# Antibody Fv against a Staphylococcaceae DUF1033 domain-containing protein

The Fv covers a surface of this DUF1033 protein where tryptophan, leucine and phenylalanine side chains lie among acidic residues and a lysine. Structures and outcomes alike are computed, not measured: each effect rests on how a prediction model rates the interface.

Target: MYEVVIVRADYEGWWLFEGWQDDIITRHQFNDDAALTAGYSSIINQMKKEYNSYIQGKYDLYAFFNACEIEFCEDCDEDVQIYYTPIMTKDNEIYRK

Starting Fv: VH: EVQLVQSGAEVKKPGESLKISCKGSGYRFRRSEDGWVRQMPGKGLEWMGIIYLHKSTIRYSPSFQGQVTISADKSITTAYLQWSSLKASDTAMYYCARPEPENPFTILLLWGQGTLVTVSS VL: DIVMTQTPLSSPVTLGQPASISCRSSQSLVKYFGVNQLSWLQQRPGQPPRLLIYEASTRASGVPDRFSGSGAGTDFTLKISRVEAEDVGVYYCMQMVQSSRTFGGGTKVEIK

In silico complex, binder last:
């Protein structure tokens, strides 16, 4: 099972905190490795158009965000930025190319 | 400076309840986890369990499931370890540990000073 | 549960000489992106534990470079290149793969 998953969180999805799979909001399925690689590139390009901004960080992963999409963080008593991070997986595990 | 401050030492009798605390101070804490570690006198370290503060999800070590309660108050960045009925065998040093918030992939960088719990008749 | 086996139990060392501590896990500690989720802790007498090494080989901030970690999969080593008096204490390995963390039994380093 080849997928690109979208992680929505108040942190960049590349931190991969324990339980990060619970923050997956979208799954895109692909038939094989080649389709996954092409699909990932396509999803990245589409998200560059959909979101105001992005940063590239740990593991060369992207975190996309809109500056106006903020949520209150009770633990820090302040508003925090929401990020969307696409991640490639195979059989529900992080997939490396 | 970021640090974890635990509540003071406790001297208790068997059968009494107890709740000890671990408060974070310094920088704000987000997407954090708080683990609890027991060290019996003269013994090694034992993992008790963890709470994921941003989700309030709790995972206990099998040996401690049903023996203690882990909880948190995220509004004051404080985690708790609680017994409903202490036993003499609960006499130990208890540590809390967290990853550094500004570098959340750094695991167990922050350790509390320890809380000594003595349970004796 | 992942069982962590640590050797030796005790390592008496002459000042300025090297020390080597072994840790073996019952299953692989490799996780995301090929990263080994193993930490090394130091506990000096009367003090809380202190992180020395994470991800098998990365020194934590403020840890002297005489401490080094190596290994992968199930076999890991902590080395102290030249033992100093302040290095006396108990050293633990710890797996960070599962939420139910487990420690090795500890290795006491002492000056002989």
């Amino acid at each position: 099972m080849y997928e690109v998953v979208i992680v929505r969180a108040d942190y960049e999805g590349w931190w991969l905190f324990e339980g990060w799979q619970d923050d997956i909001i979208t799954r895109h399925q692909f038939n094989d490795d080649a389709a996954l690689t092409a699909g990932y590139s396509s999803i990245i390009n589409q998200m560059k158009k959909e979101y105001n901004s992005y940063i590239q960080g740990k593991y060369d992963l992207y975190a996309f965000f809109n500056a106006c999409e903020i949520e209150f963080c009770e633990d820090c008593d302040e508003d925090v930025q929401i990020y969307y991070t696409p991640i490639m997986t195979k059989d529900n595990e992080i997939y490396r190319k | 400076e970021v640090q974890l401050v635990q509540s003071g030492a406790e001297v208790k009798k068997p059968g009494e309840s107890l709740k000890i605390s671990c408060k974070g101070s310094g920088y704000r804490f987000r997407r954090s986890e708080d683990g609890w570690v027991r060290q019996m006198p003269g013994k090694g370290l034992e993992w008790m369990g963890i709470i994921y503060l941003h989700k309030s999800t709790i995972r206990y070590s099998p040996s401690f499931q049903g023996q203690v309660t882990i909880s948190a108050d995220k509004s004051i960045t404080t985690a708790y370890l609680q017994w409903s009925s202490l036993k003499a065998s609960d006499t130990a040093m208890y540590y809390c540990a967290r990853p550094e918030p500004e570098n959340p992939f750094t695991i167990l960088l922050l350790w509390g000073q320890g809380t000594l719990v003595t349970v004796s008749s | 549960d992942i069982v962590m086996t640590q050797t030796p139990l005790s390592s008496p060392v002459t000042l300025g000489q090297p020390a080597s501590i072994s840790c073996r896990s019952s299953q692989s500690l490799v996780k995301y992106f090929g990263v080994n989720q193993l930490s090394w802790l130091q506990q000096r007498p009367g003090q809380p534990p202190r992180l020395l090494i994470y991800e098998a080989s990365t020194r934590a901030s403020g840890v002297p470079d005489r401490f080094s970690g190596s290994g992968a999969g199930t076999d890991f080593t902590l080395k102290i290149s030249r033992v100093e008096a302040e290095d006396v204490g108990v050293y633990y390995c710890m797996q960070m793969v599962q939420s139910s963390r487990t420690f090795g039994g500890g290795t006491k380093v002492e000056i002989k």

Numbering is sequential along each chain. Binder residues are labelled VH or VL, and unlabelled residues are the target's. Each design mutates the template, the best design so far, which is replaced only when improved upon.

## Design 1

VH arginine 31 goes to tyrosine, VH tyrosine 52 to asparagine and VL phenylalanine 33 to valine. On the target, the arginine touches Asp10, Tyr11 and Phe17, the tyrosine Glu18, and the phenylalanine Leu16, Tyr59, Ile94 and Arg96. With the template as baseline, the mutations lower predicted affinity. No reliable pose emerges, and any of the three could be responsible.

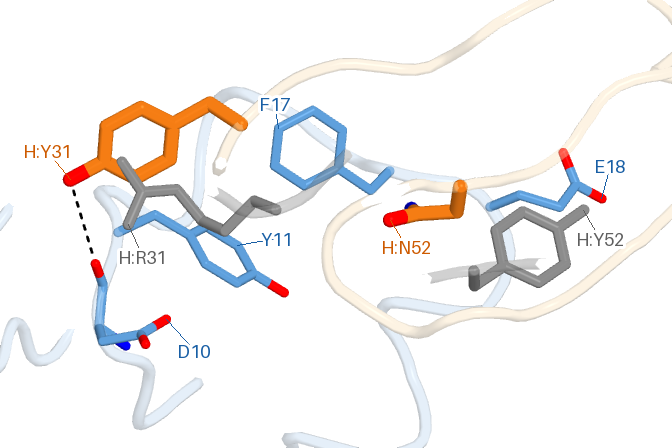
VH arginine 31 to tyrosine and tyrosine 52 to asparagine (old side chains gray, new orange) beside target Asp10, Tyr11, Phe17 and Glu18 (blue). Dashes in these pictures mark polar contacts in a single prediction; the text goes by what most predictions agree on, which may be fewer bonds.

## Design 2

In CDR-H2, VH tyrosine 52, hydrogen-bonded to Glu18, goes to lysine, and VH histidine 54, without a steady contact, to asparagine. Swap these in and the Fv ends up a weaker predicted binder. Its placement is uncertain, but a positive charge may not substitute for a ring lying against Glu18.

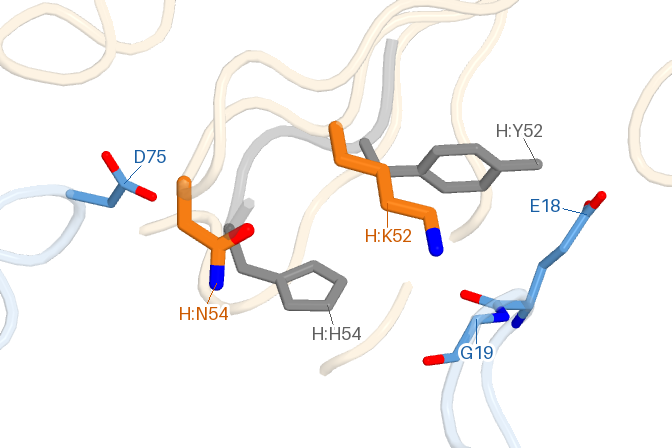
VH tyrosine 52 to lysine and histidine 54 to asparagine, overlaid on the template's pose near target Glu18, Gly19 and Asp75.

## Design 3

VH leucine 53 goes to aspartate and VL glycine 34 to tryptophan; neither original consistently touches the target. The change decreases predicted affinity. Contacts do not explain this, though replacing a flexible glycine could distort CDR-L1.

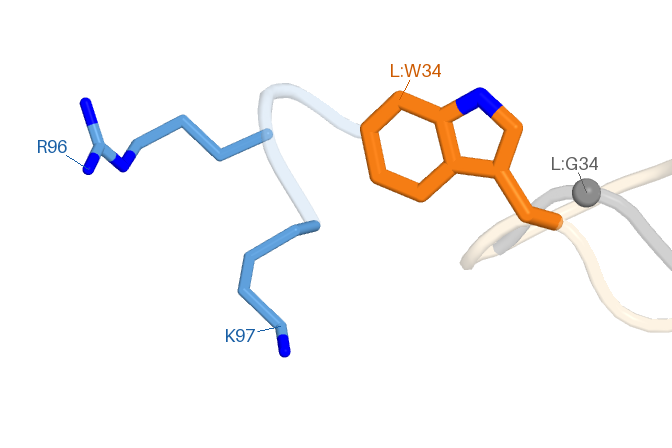
VL glycine 34 to tryptophan near target Arg96 and Lys97.

## Design 4

VH arginine 31, bonded to the Asp10 backbone, goes to phenylalanine, and VL serine 99, grazing Glu18, to threonine. Against the template, predicted affinity falls. The pose is unresolved, but phenylalanine cannot donate arginine's hydrogen bond, a plausible cost.

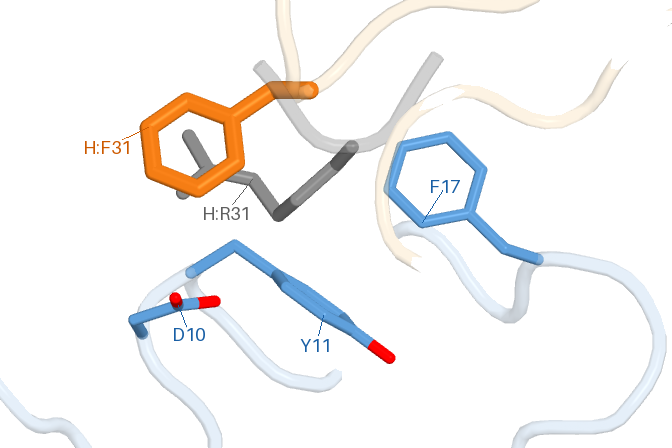
VH arginine 31 to phenylalanine beside target Asp10, Tyr11 and Phe17.

## Design 5

VH arginine 30, salt-bridged to Asp10, goes to glutamate, and VL phenylalanine 33, resting on Leu16 and Tyr59, to methionine. The result is a weaker predicted binder with no dependable pose. Repulsion from Asp10 and loss of the ring are both possible causes.

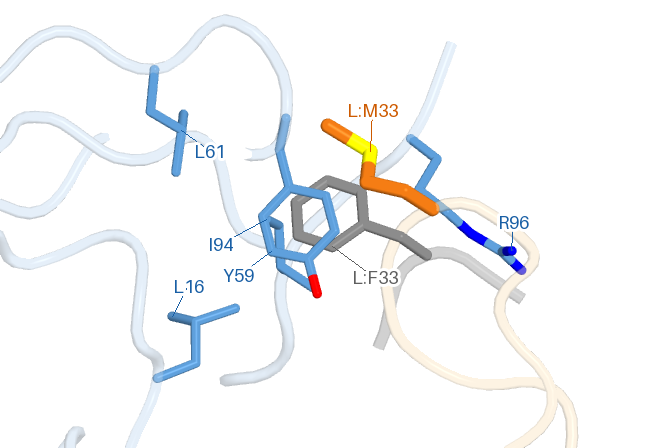
VL phenylalanine 33 to methionine among target Leu16, Tyr59, Leu61, Ile94 and Arg96.

## Design 6

VH tyrosine 52, bonded to Glu18, goes to histidine, and VH phenylalanine 105, lying against Trp15 and Lys58, to glutamate. The change leaves predicted affinity about the same, so the template stays. VH His52 only brushes Glu18, while VH Glu105 forms a salt bridge with Lys58 that may offset the lost packing.

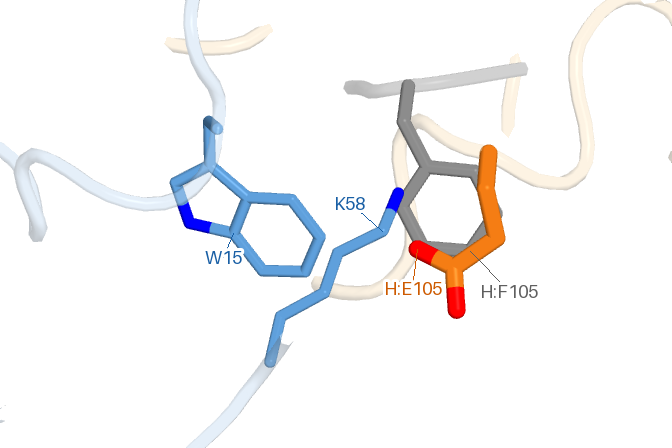
VH phenylalanine 105 to glutamate beside target Trp15 and Lys58.

## Design 7

VH arginine 31 goes to alanine, VL tyrosine 32 to leucine and VL arginine 101 to tyrosine. The first touches Asp10, Tyr11 and Phe17, the second Leu16, Ile94 and Trp20, and the third nothing steadily. Relative to the template, predicted affinity drops. The pose is unclear, but the first two replacements lack hydrogen-bonding side chains, which may matter.

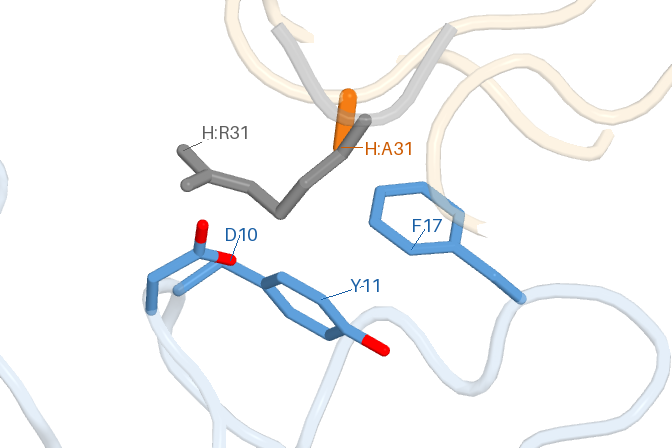
VH arginine 31 to alanine near target Asp10, Tyr11 and Phe17.

## Design 8

VH leucine 53, without a steady partner, goes to arginine, and VH lysine 55, salt-bridged to Asp23, to histidine. Swap these in and the Fv is a stronger predicted binder, becoming the template.

VH His55 hydrogen-bonds to Asp23, while VH Arg53 makes no lasting contact. VH Glu33, Pro101 and Pro104 gain contacts with target Phe17, Trp15 and Trp14 respectively, although VH Arg30 loses its bonds to Asp10. Better seating on these aromatics may explain the gain.

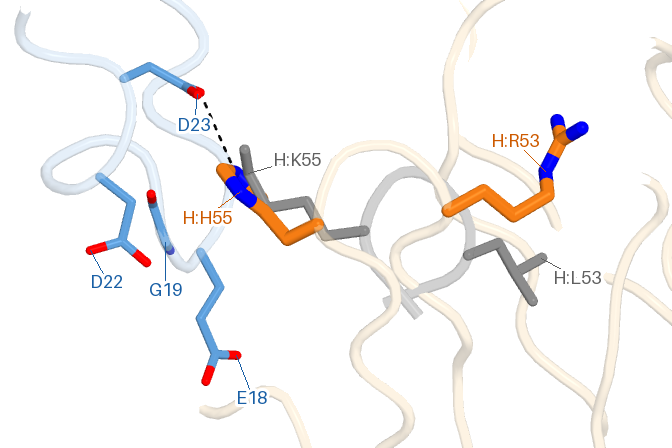
VH lysine 55 to histidine and leucine 53 to arginine near target Glu18, Gly19, Asp22 and Asp23.

## Design 9

VH histidine 55, bonded to Asp23, goes to asparagine; VH asparagine 103, grazing Trp15, to tyrosine; and VL phenylalanine 33, on the hydrophobic patch around Tyr59, to leucine. Together they decrease predicted affinity.

The pose shifts. VH Tyr103 reaches Ile55, but VH Asn55 lets go of Asp23 and VL Leu33 misses Leu16 and Leu61. Those losses probably outweigh the new contacts.

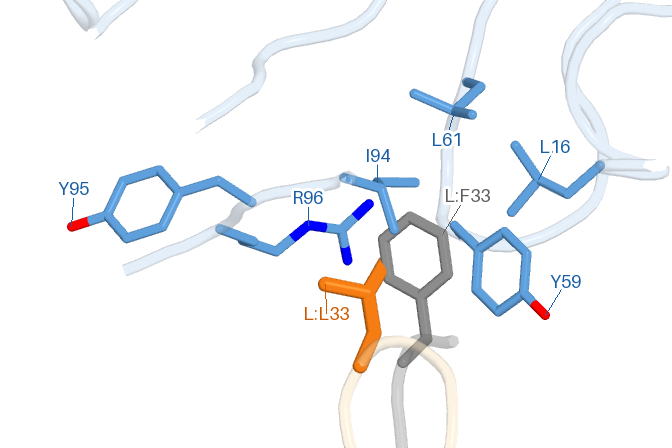
VL phenylalanine 33 to leucine among target Leu16, Tyr59, Leu61 and Ile94.

## Design 10

VH arginine 59 goes to tyrosine and VL serine 99 to aspartate; both originals bond to Glu18. VL phenylalanine 33, on the Tyr59 patch, goes to arginine. Against the template, predicted affinity falls sharply, and no convincing pose remains. Glu18 plausibly suffers from trading a positive partner for an acid, and the patch from receiving a charge.

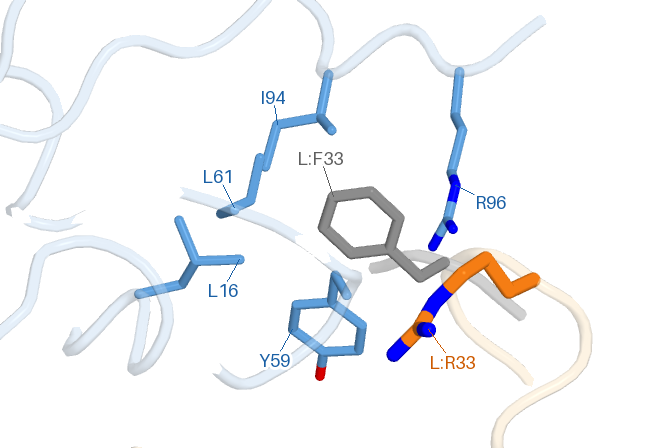
VL phenylalanine 33 to arginine, overlaid on the template's pose near target Leu16, Tyr59, Ile94 and Arg96.

## Design 11

VH glutamate 33, against Phe17, goes to tryptophan, and VH arginine 59, paired with Glu18, to lysine. The Fv ends up a weaker predicted binder of uncertain placement. Tryptophan may crowd Phe17, or lysine may miss arginine's bonding geometry.

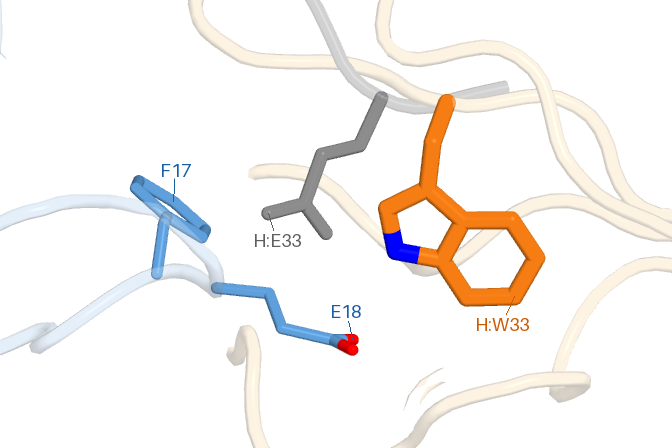
VH glutamate 33 to tryptophan beside target Phe17 and Glu18.

## Design 12

VH glutamate 33 goes to lysine and VH tyrosine 52 to tryptophan, replacing partners of Phe17 and Glu18 respectively. The change greatly decreases predicted affinity. Without a trustworthy pose, charge reversal and added bulk are only suspected causes.

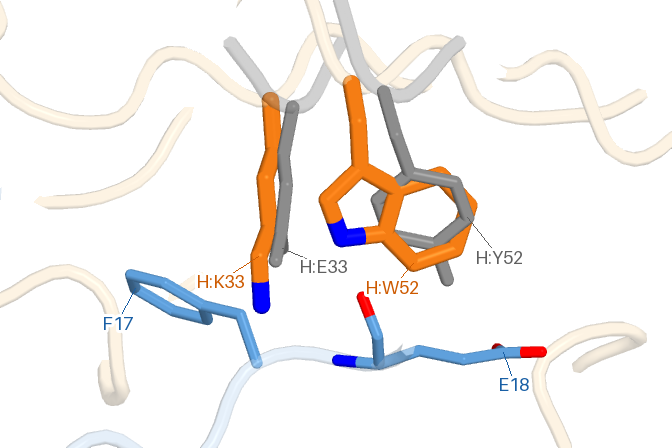
VH tyrosine 52 to tryptophan and glutamate 33 to lysine, overlaid on the template's pose beside target Phe17 and Glu18.

## Design 13

VH glutamate 33, on Phe17, goes to aspartate; VH proline 101, on Trp15, to glutamine; and VL tyrosine 32, hydrogen-bonded to Trp20, to valine. Predicted affinity lands far below the template's. The new contacts are unresolved, but disturbing the partners of three aromatics may loosen the whole interface.

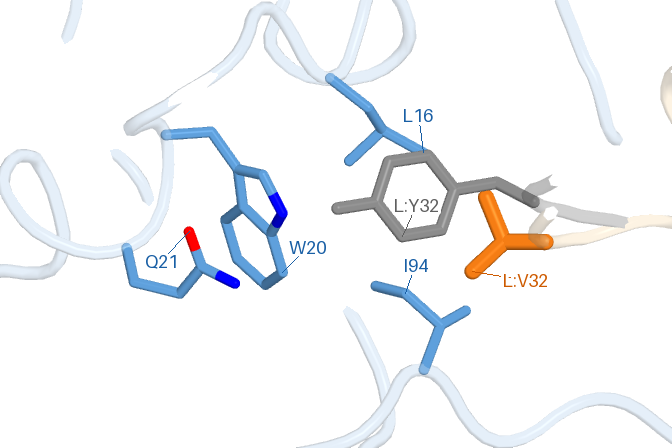
VL tyrosine 32 to valine near target Leu16, Trp20, Gln21 and Ile94.

## Design 14

In CDR-H3, VH proline 99, against Phe17, goes to alanine, and VH threonine 106, skimming Trp15, to serine. The Fv is predicted to bind much like the template, which stays. VH Ala99 loses Phe17 and VH Ser106 still skims Trp15. A restored salt bridge from VH Arg30 to Asp10 may compensate.

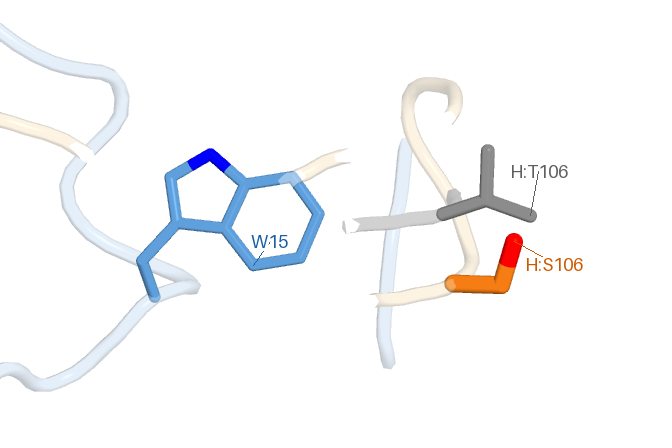
VH threonine 106 to serine beside target Trp15.

## Design 15

VH tyrosine 52, bonded to Glu18, goes to phenylalanine; VH histidine 55, bonded to Asp23, back to lysine; and VL phenylalanine 33, on the Tyr59 patch, to tyrosine. The change increases predicted affinity, and this becomes the template.

VH Phe52 still rests on Glu18, suggesting the hydroxyl is dispensable. VH Lys55 touches Asp22 and salt-bridges Asp23, VL Tyr33 keeps the hydrophobic patch covered, and VH Arg30 pairs with Asp10 again. Added charge pairing may help, but no single mutation can be credited.

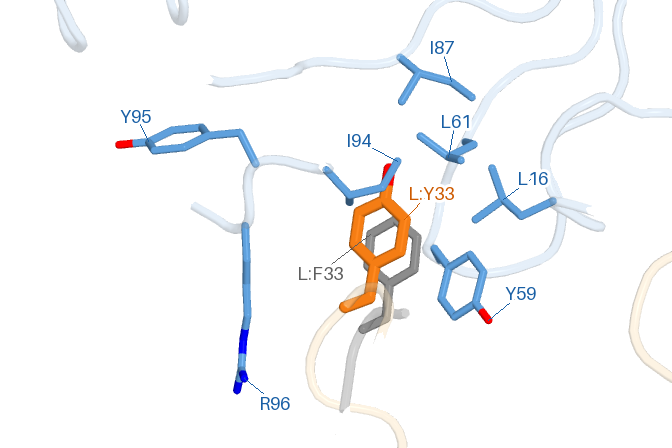
VL phenylalanine 33 to tyrosine among target Leu16, Tyr59, Leu61 and Ile94.

## Design 16

VH tyrosine 27, brushing Cys76 and Glu78, goes to lysine; VH isoleucine 107, on Trp15 and Phe17, to leucine; and VL tyrosine 32, bonded to Trp20, to proline. Against the template, predicted affinity drops steeply, leaving no credible pose. Proline cannot make that hydrogen bond and may also bend CDR-L1.

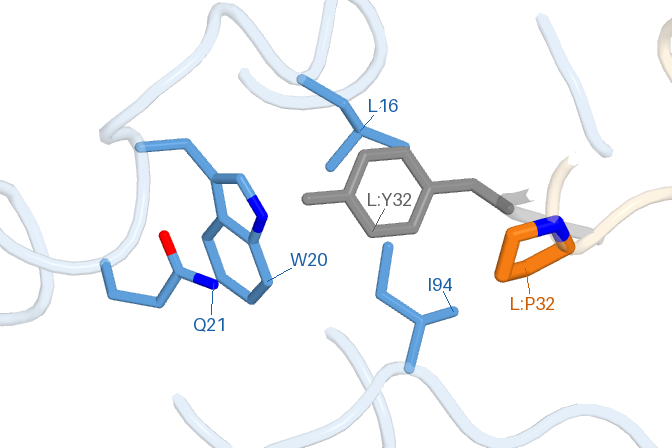
VL tyrosine 32 to proline near target Leu16, Trp20, Gln21 and Ile94.

## Design 17

VH tyrosine 27, grazing Cys76 and Glu78, goes to leucine; VH arginine 30, salt-bridged to Asp10 and Glu71, to methionine; and VL tyrosine 33, on the Tyr59 patch, to glutamine. The Fv ends up a much weaker predicted binder that cannot be placed reliably. Losing both the VL ring and a polar partner for Asp10 may be why.

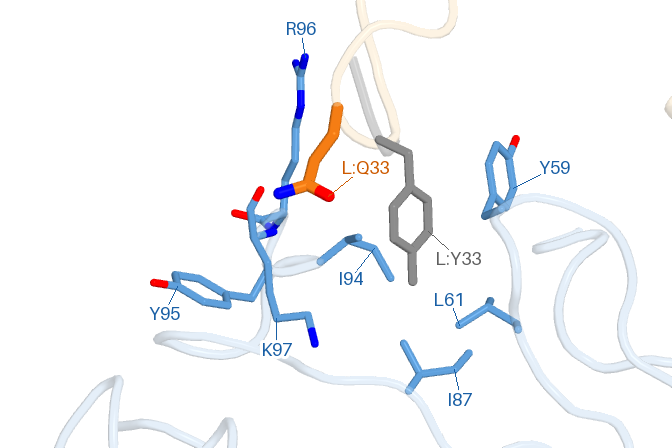
VL tyrosine 33 to glutamine, overlaid on the template's pose near target Tyr59, Leu61 and Ile94.

## Design 18

VH arginine 30, contacting Asp10, Glu71 and Cys73, goes to threonine, and VH proline 104, whose backbone bonds to Trp14, to serine. The change increases predicted affinity, and both mutations are kept.

VH Thr30 hydrogen-bonds to Asp10 and touches Cys73. VH Ser104 keeps the Trp14 bond, and both its backbone and that of VH Phe105 now bond to Lys58. Removing proline frees a backbone amide and may let CDR-H3 settle closer, though either mutation could drive the gain.

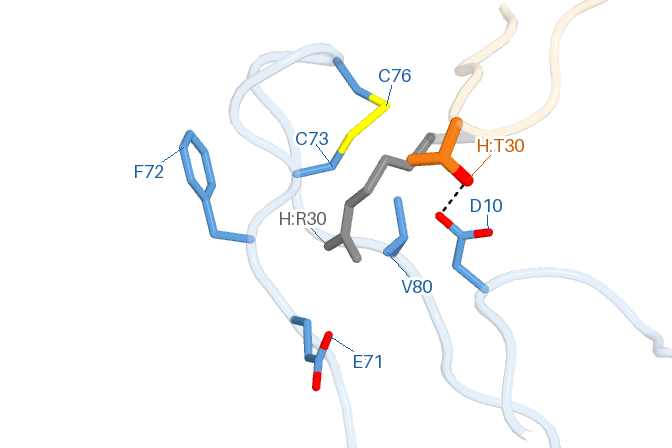
VH arginine 30 to threonine near target Asp10, Glu71, Cys73 and Cys76.

## The resulting Fv

Design 18 is the best overall, with predicted binding far stronger than the start's and a moderately confident interface. It carries VH Thr30, Phe52, Arg53 and Ser104, and VL Tyr33.

Final Fv: VH: EVQLVQSGAEVKKPGESLKISCKGSGYRFTRSEDGWVRQMPGKGLEWMGIIFRHKSTIRYSPSFQGQVTISADKSITTAYLQWSSLKASDTAMYYCARPEPENSFTILLLWGQGTLVTVSS VL: DIVMTQTPLSSPVTLGQPASISCRSSQSLVKYYGVNQLSWLQQRPGQPPRLLIYEASTRASGVPDRFSGSGAGTDFTLKISRVEAEDVGVYYCMQMVQSSRTFGGGTKVEIK

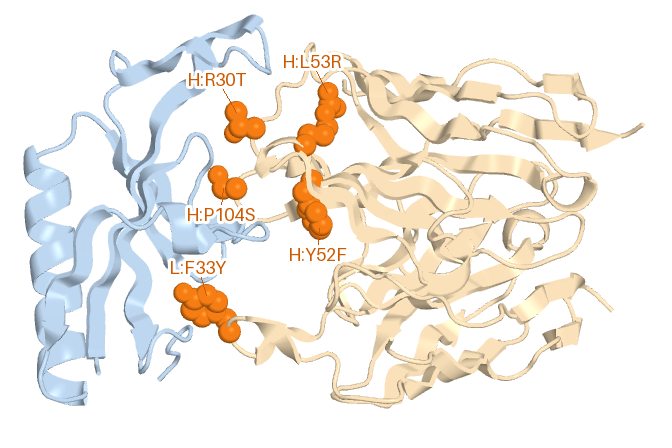
The final complex, with the target pale blue, the binder pale orange and side chains that differ from the start as orange spheres.

## What this target wants

Every design combines mutations, so preferences at single positions are inferences. The predictions favor tyrosine at VL 32, bonding to Trp20, and tyrosine or phenylalanine at VL 33, covering Leu16, Tyr59, Leu61 and Ile94. They also favor nonpolar VH Pro101 and Ile107 against target Trp15, with a CDR-H3 backbone free to bond to Trp14 and Lys58.

Around the acidic Glu18, Asp22 and Asp23, they favor arginine at VH 31 and 59, lysine or histidine at VH 55, and a single aromatic ring at VH 52. Asp10 appears to need only a hydrogen-bond donor at VH 30, such as threonine.

The predictions argue against removing either CDR-L1 ring, replacing VH Glu33 beside Phe17, or pointing acids at Asp10 or Glu18.